# Swapping residues in a nanobody against a LytR/AlgR regulator

The target is a LytR/AlgR family response regulator transcription factor from Perlabentimonas gracilis.

Target sequence: MTLYNRKLQVPFRGKSRLLPLDEILYACWKDGKTIIHAKEIDGLWLAKPLKEVEETLVPLGFARVNHSTLVNLNHVTKLQGHPERYVLVSGTHRIDVSQRKYPHIRQLLTQR

Starting nanobody, numbered sequentially along the chain: QVQLVESGGGLVQAGGSLRLACIASGRTFSIDFMAWFRQAPGKEREFVAAISWSGSTTYYGESVKGRFTISRDNAKNTVYLQMNRLKPEDTAVYFCAAVDAEGGVLGEPESYDFWGQGTQVTVSS

Folding the sequences together gives this model.
Amino acid sequence: MTLYNRKLQVPFRGKSRLLPLDEILYACWKDGKTIIHAKEIDGLWLAKPLKEVEETLVPLGFARVNHSTLVNLNHVTKLQGHPERYVLVSGTHRIDVSQRKYPHIRQLLTQR
Amino acid sequence: QVQLVESGGGLVQAGGSLRLACIASGRTFSIDFMAWFRQAPGKEREFVAAISWSGSTTYYGESVKGRFTISRDNAKNTVYLQMNRLKPEDTAVYFCAAVDAEGGVLGEPESYDFWGQGTQVTVSS
């Protein structure tokens, strides 16, 4: 998995596909696969660990918010800390933020 | 090396329900996802729903969310599509599909390696 000209190169049926970084909303680990949720593509899956995807994307404005979910911070529209900790992504996707991750996520979202 | 056979199609009145089944045989251990697509006359194949082989992950097309439920039976290598509150716009041939690749897009027919022959669903007004 590599970056080219602000696009993520992802494997697709023995070939590769270029996915613009701004299209990516969040990624999660489920059923032994990384599932990428994007604006124009629903249900893109990769047989790769979420940690590998995280290592590629965190320098580019993504953050791990819990044990299973990596979020594109550029698409976060709300951060809630009490009574439950979560972010809203693109105004509609509620994703829990773990207690351990919350201070860091708050710092990233409130910095200028 | 994977064969898919659909059943359960037919004629039903608007507002009614049908349950489709897709039985997989052959090398089913390697399947990552199974899905339903549908095709109305003169239209392109449309994504309906997908389920991971483990059953823990499901996806739905926007036009069927809240009305259709995809599920599976571990013992029978069978995936079901429960279709409720059917509308005339749901009239189509419904195809079962499966894939065993390292990656893909669930809503794109090109991501799927194996296809059934389809079953006709007709919803009358």

The structures and binding effects described here may be plausible, but all are computed and none is measured.

## CDR2 and the CDR3 backbone

The binder's Ser56, in CDR2, hydrogen bonds to the target's Asp31. With the starting design as the reference, is swapping serine 56 to asparagine worth it?

Result: Not for binding, where no change is expected, so the reference stays. Asn56 only grazes target Lys30 and Asp31, which suggests that the serine's hydrogen bond is dispensable.

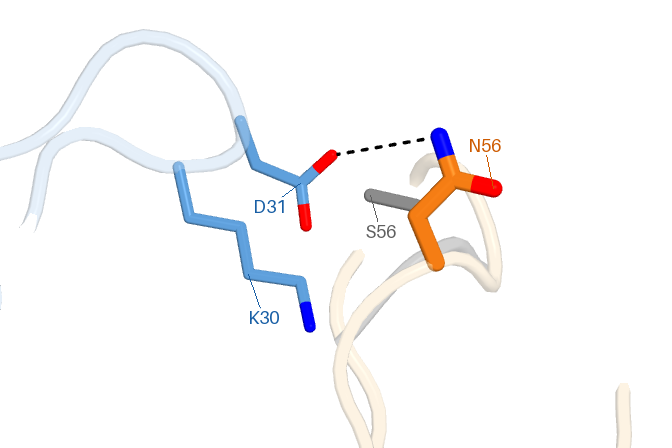
Serine 56 to asparagine, with the old side chain in gray, the new one in orange, and target Lys30 and Asp31 in blue. These views use one predicted model apiece and draw its polar contacts as dashes; the description keeps to bonds found in a majority of the models.

In CDR3, the binder's Glu102 makes a main-chain hydrogen bond with the backbone of target Ala47. Would swapping glutamate 102 to glycine improve on the reference?

Result: No, a setback is predicted, and Glu102 stays. The mutant cannot be placed reliably on the target. Glycine can make the same backbone bond, so its added flexibility may be the problem.

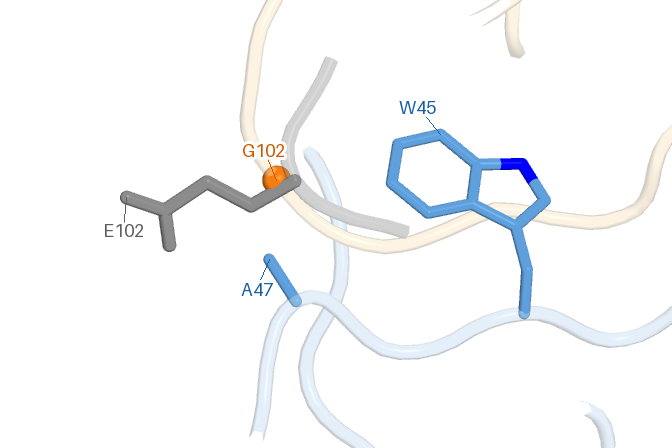
Glutamate 102 to glycine, with target Trp45 and Ala47.

The binder's Glu110 hydrogen bonds through its backbone to target Arg13. What does glutamate 110 to alanine do to binding?

Result: It has no predicted effect and is not kept. Ala110 makes the same backbone bond, so the acidic side chain seems to contribute little.

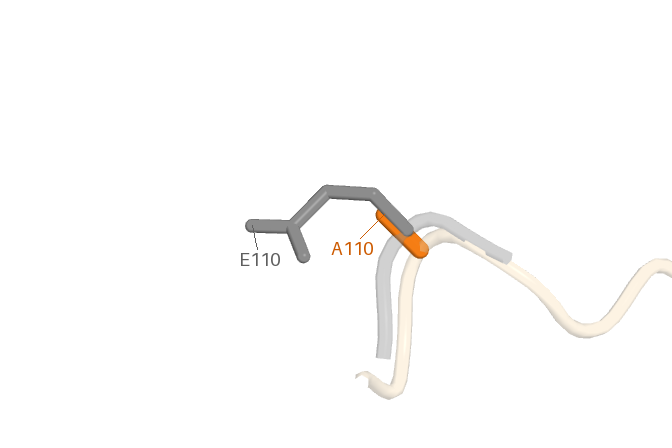
Glutamate 110 to alanine, with no target residue near enough to draw.

The binder's Leu106 rests against target Gly43 and Trp45, and its backbone pairs with that of Gly43. Is binding lost with leucine 106 to asparagine?

Result: Yes, predicted binding declines, and leucine is retained. No dependable bound structure emerges. A polar amide is probably a poor substitute for a hydrocarbon side chain lying against a tryptophan ring.

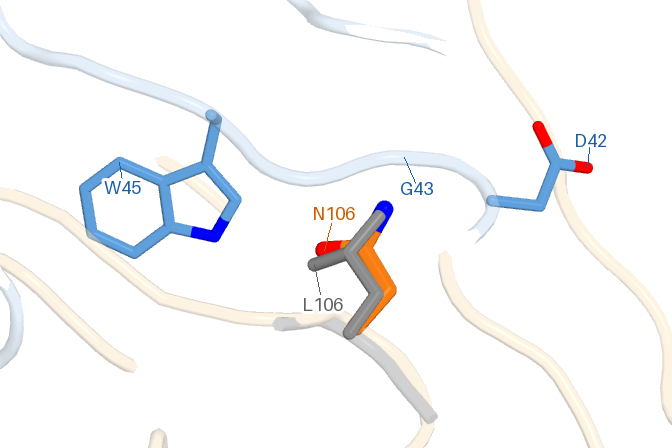
Leucine 106 to asparagine, with target Asp42, Gly43 and Trp45.

## Around target Asp31, Lys33 and Leu44

The binder's Thr57, in CDR2, leans on target Lys30 and hydrogen bonds to Asp31. If the binder carried threonine 57 to serine, would binding get stronger?

Result: No, it is expected to stay about the same, and the reference is unchanged. Ser57 keeps the hydrogen bond but gives up the Lys30 packing, while binder Asp32 gains contact with target Trp45. Threonine's methyl group appears to matter little.

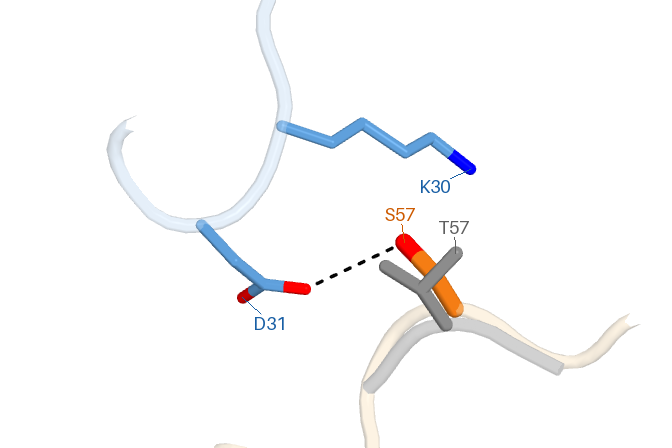
Threonine 57 to serine, with target Lys30 and Asp31.

Nearby, the binder's Ser54 also hydrogen bonds to target Asp31. Is serine 54 to histidine worth making?

Result: Probably, yes. A gain in binding is predicted, and this mutant becomes the reference. His54 itself has no lasting contact with the target. Elsewhere, binder Asp32 settles against target Trp45, binder Gly104 gains a backbone hydrogen bond to that tryptophan, and binder Ser56 now bonds to target Asp31 through its backbone instead of its side chain. The benefit may come from a shift in how the loops sit, though the contacts give no direct explanation.

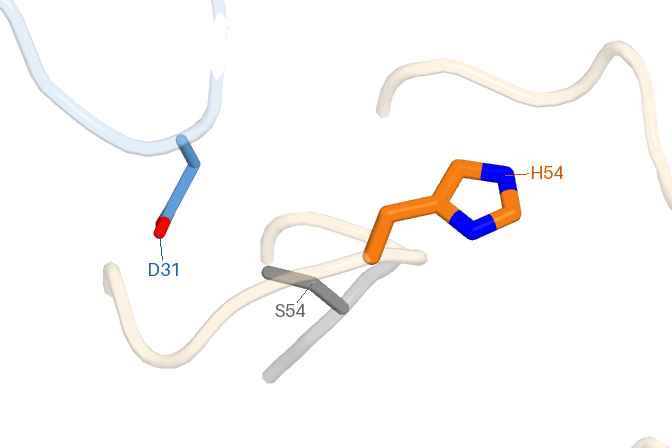
Serine 54 to histidine, with target Asp31.

The binder's Asp32, in CDR1, forms a salt bridge with target Lys33 and lies against both Lys33 and Trp45. In CDR3, its Val105 touches target Ile41 and Leu44. Would a mutant combining aspartate 32 to valine with valine 105 to leucine improve on the reference?

Result: No, it is a predicted setback, and neither swap is kept. How this mutant sits is uncertain. Valine cannot form the salt bridge, and the larger leucine may crowd its hydrophobic site, but the two effects cannot be separated.

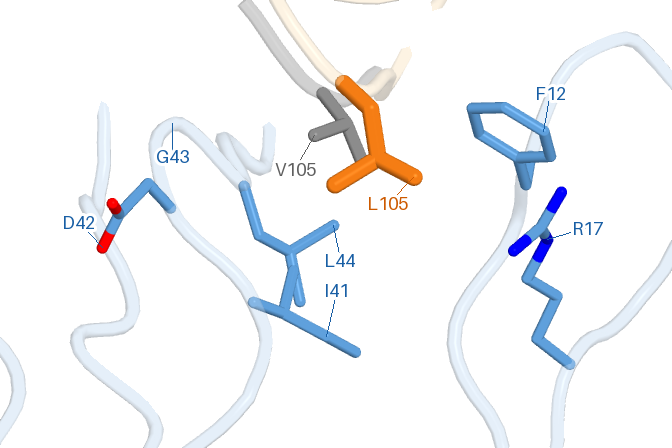
Valine 105 to leucine, with target residues including Phe12, Ile41 and Leu44.

With His54 in place, the binder's Ser56 reaches target Asp31 through its backbone. How does serine 56 to asparagine affect binding in this setting?

Result: Again no effect is predicted, and serine stays. Asn56 preserves the backbone bond, which does not require a particular side chain. Either polar residue seems acceptable here.

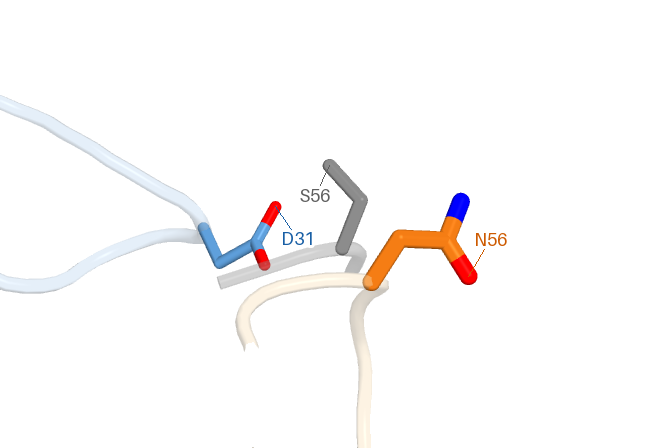
Serine 56 to asparagine, with target Asp31.

## Around target Phe12, Trp45 and Ala47

The binder's Phe29, in CDR1, has no persistent target contact, while its Glu108, in CDR3, forms a salt bridge with target Arg17. Is binding lost with phenylalanine 29 to serine plus glutamate 108 to tyrosine?

Result: No, a gain is predicted, and both swaps join His54 in the reference. Ser29 likewise makes no regular contact. Tyr108 trades the salt bridge for packing against target Phe12, which binder Val105 now touches too. Covering that aromatic ring plausibly outweighs the lost charge pair, although neither swap is tested alone and so neither can take the credit.

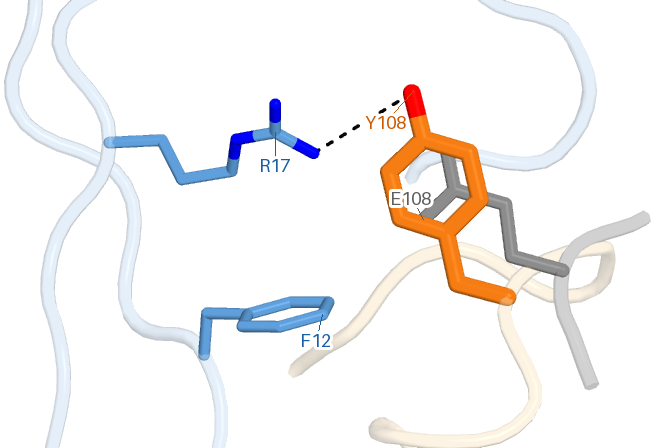
Glutamate 108 to tyrosine, with target Phe12 and Arg17.

The binder's Glu102 still pairs its backbone with that of target Ala47. Would glutamate 102 to methionine make binding stronger?

Result: No, it is predicted to weaken greatly instead, and the swap is dropped. The modelling yields no trustworthy arrangement. Since both glycine and the long, nonpolar methionine fall short, flexibility alone cannot be the explanation. Glutamate's charge or polarity may matter in a way its backbone contact does not reveal.

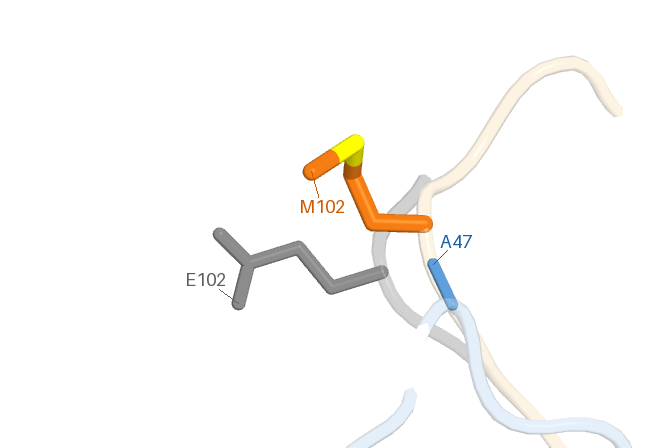
Glutamate 102 to methionine, with target Ala47.

Next along CDR3, the binder's Gly103 lightly brushes target Pro11, Phe12 and Arg13, as well as Trp45, Leu46 and Ala47. Is glycine 103 to tyrosine worth it?

Result: Probably not, since binding is predicted to fall steeply, and the reference stands. The mutant's position on the target is unresolved. With so many target residues close by, a bulky ring may not fit.

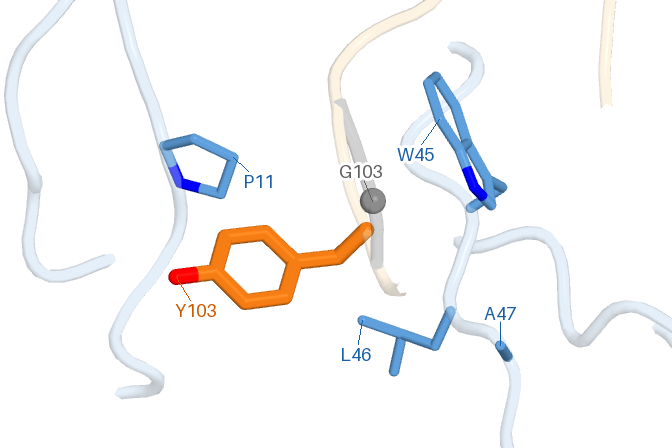
Glycine 103 to tyrosine, with target Pro11, Trp45, Leu46 and Ala47.

In the reference, Gly103 keeps those light contacts and the Ser56 backbone bonds to target Asp31. Would pairing serine 56 to arginine with glycine 103 to tyrosine give a better binder?

Result: No, a large setback is computed, and both swaps are discarded. Again no reliable complex is found. Tyr103 alone brings a large predicted loss and could account for this one, so little can be learned about Arg56.

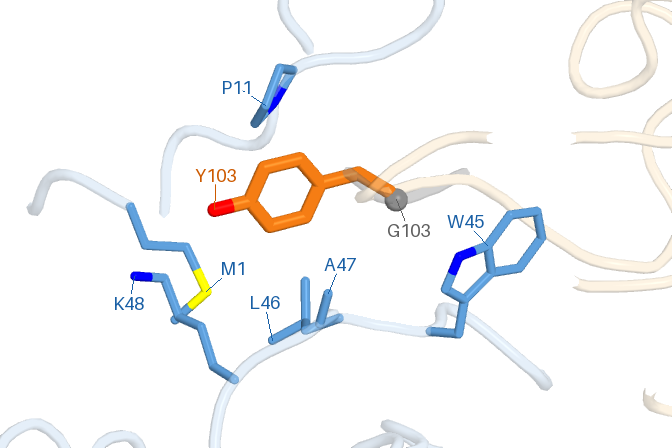
Glycine 103 to tyrosine, with target Met1, Pro11, Trp45, Leu46, Ala47 and Lys48.

The binder's Gly104 shares a main-chain hydrogen bond with target Trp45. What does glycine 104 to alanine mean for binding?

Result: It severely impairs predicted binding, so glycine stays. The backbone bond survives, but the surrounding contacts shift. Binder Asp32 and Val99 come away from target Trp45, and binder Phe33 from target Lys33. Meanwhile binder Thr57 and Tyr59 move onto Trp45, and binder Glu102 gains a hydrogen bond to the target's Ala47 backbone. The added methyl group may lack room, or may disfavor a backbone shape that glycine adopts easily.

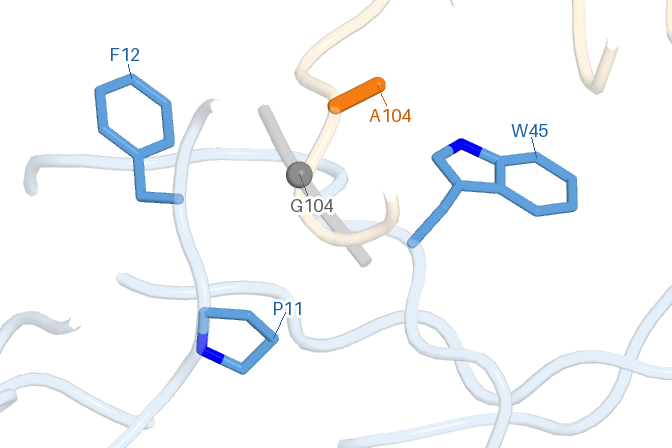
Glycine 104 to alanine, with target Pro11, Phe12 and Trp45.

The binder's Tyr108 lies against target Phe12. Is binding lost with tyrosine 108 to phenylalanine?

Result: Yes, it is expected to decline, and tyrosine is kept. Phe108 still meets Phe12, and binder Glu110 picks up a backbone hydrogen bond to target Arg13, so the contacts do not explain the loss. The hydroxyl is the only chemical difference, and it may suit a partly exposed site.

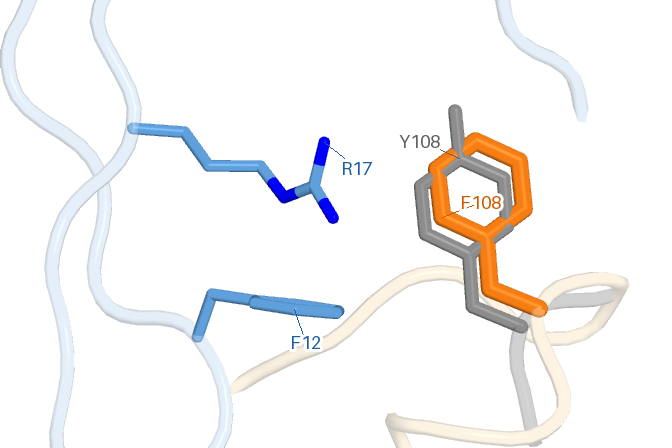
Tyrosine 108 to phenylalanine, with target Phe12 and Arg17.

In CDR1, the binder's Phe33 presses against target Lys33 and Trp45. If the binder carried phenylalanine 33 to threonine, would it bind more strongly?

Result: No, modelled binding becomes far weaker, and Phe33 remains. No convincing bound arrangement is obtained. A short, polar threonine probably cannot replace a ring broad enough to reach both the lysine's chain and the tryptophan.

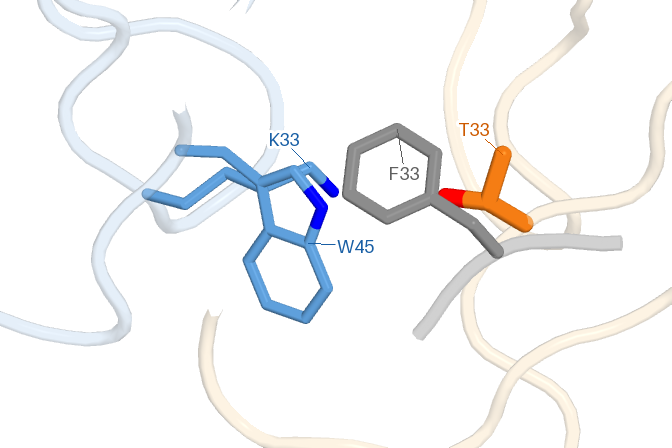
Phenylalanine 33 to threonine, with target Lys33 and Trp45.

The binder's Gly103 still only skims the target stretches from Pro11 to Arg13 and from Trp45 to Ala47. Would swapping glycine 103 to aspartate improve on the reference?

Result: Yes, an improvement is predicted, and the swap is carried forward. Asp103 fits against target Pro11 and Phe12 and hydrogen bonds to the backbone of Arg13. Binder Ala101 gains packing with target Arg13 and a backbone bond to Trp45, and binder Glu102 settles against target Ala47, while binder Asp32 loses its Trp45 contact. Set beside the tyrosine mutant, this suggests room for a short side chain that can accept a backbone hydrogen bond, but not for a large ring.

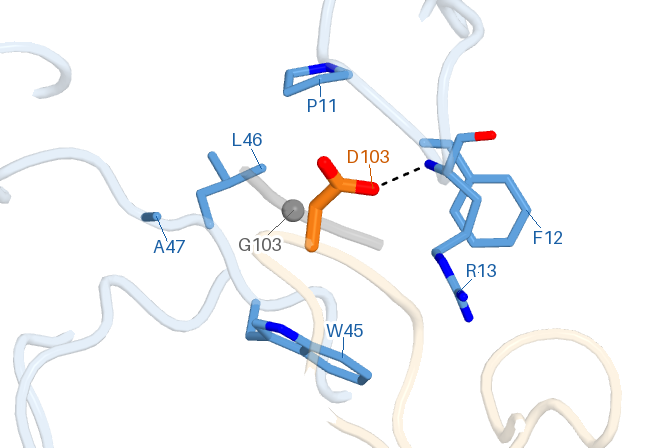
Glycine 103 to aspartate, with target Pro11, Phe12, Arg13, Trp45, Leu46 and Ala47.

## The interface as a whole

The best design carries phenylalanine 29 to serine, serine 54 to histidine, glycine 103 to aspartate and glutamate 108 to tyrosine. It is predicted to bind far better than the starting nanobody, with moderate confidence in the modelled interface.

Final sequence: QVQLVESGGGLVQAGGSLRLACIASGRTSSIDFMAWFRQAPGKEREFVAAISWHGSTTYYGESVKGRFTISRDNAKNTVYLQMNRLKPEDTAVYFCAAVDAEDGVLGYPESYDFWGQGTQVTVSS

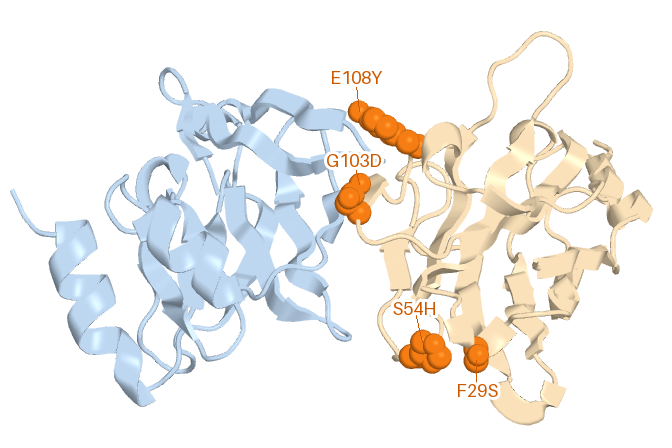
The final complex, with the target in pale blue, the binder in pale orange and the side chains that differ from the start as orange spheres.

The predictions favor a CDR3 whose backbone pairs with the target's, with binder positions 102, 104 and 106 meeting target Ala47, Trp45 and Gly43. Residue identity matters even there, and among those tried the preferred ones are glutamate at 102, glycine at 104 and hydrophobic leucine at 106. Binder Phe33 and Val99 help cover target Trp45, while binder Asp32 and Asp113 form salt bridges with target Lys33 and Arg13, though neither bridge is tested alone.

Around target Phe12, the predictions favor a short aspartate at binder position 103 and tyrosine over phenylalanine at 108, alongside Val105. CDR2 holds target Asp31 through Ser52 and Thr57 and appears more tolerant, with histidine preferred at 54 and modest polar swaps neutral at 56 and 57. The changes to avoid, on these predictions, are a bulky ring at 103, even a methyl group at 104, glycine or methionine at 102, and small polar replacements for Phe33 or Leu106.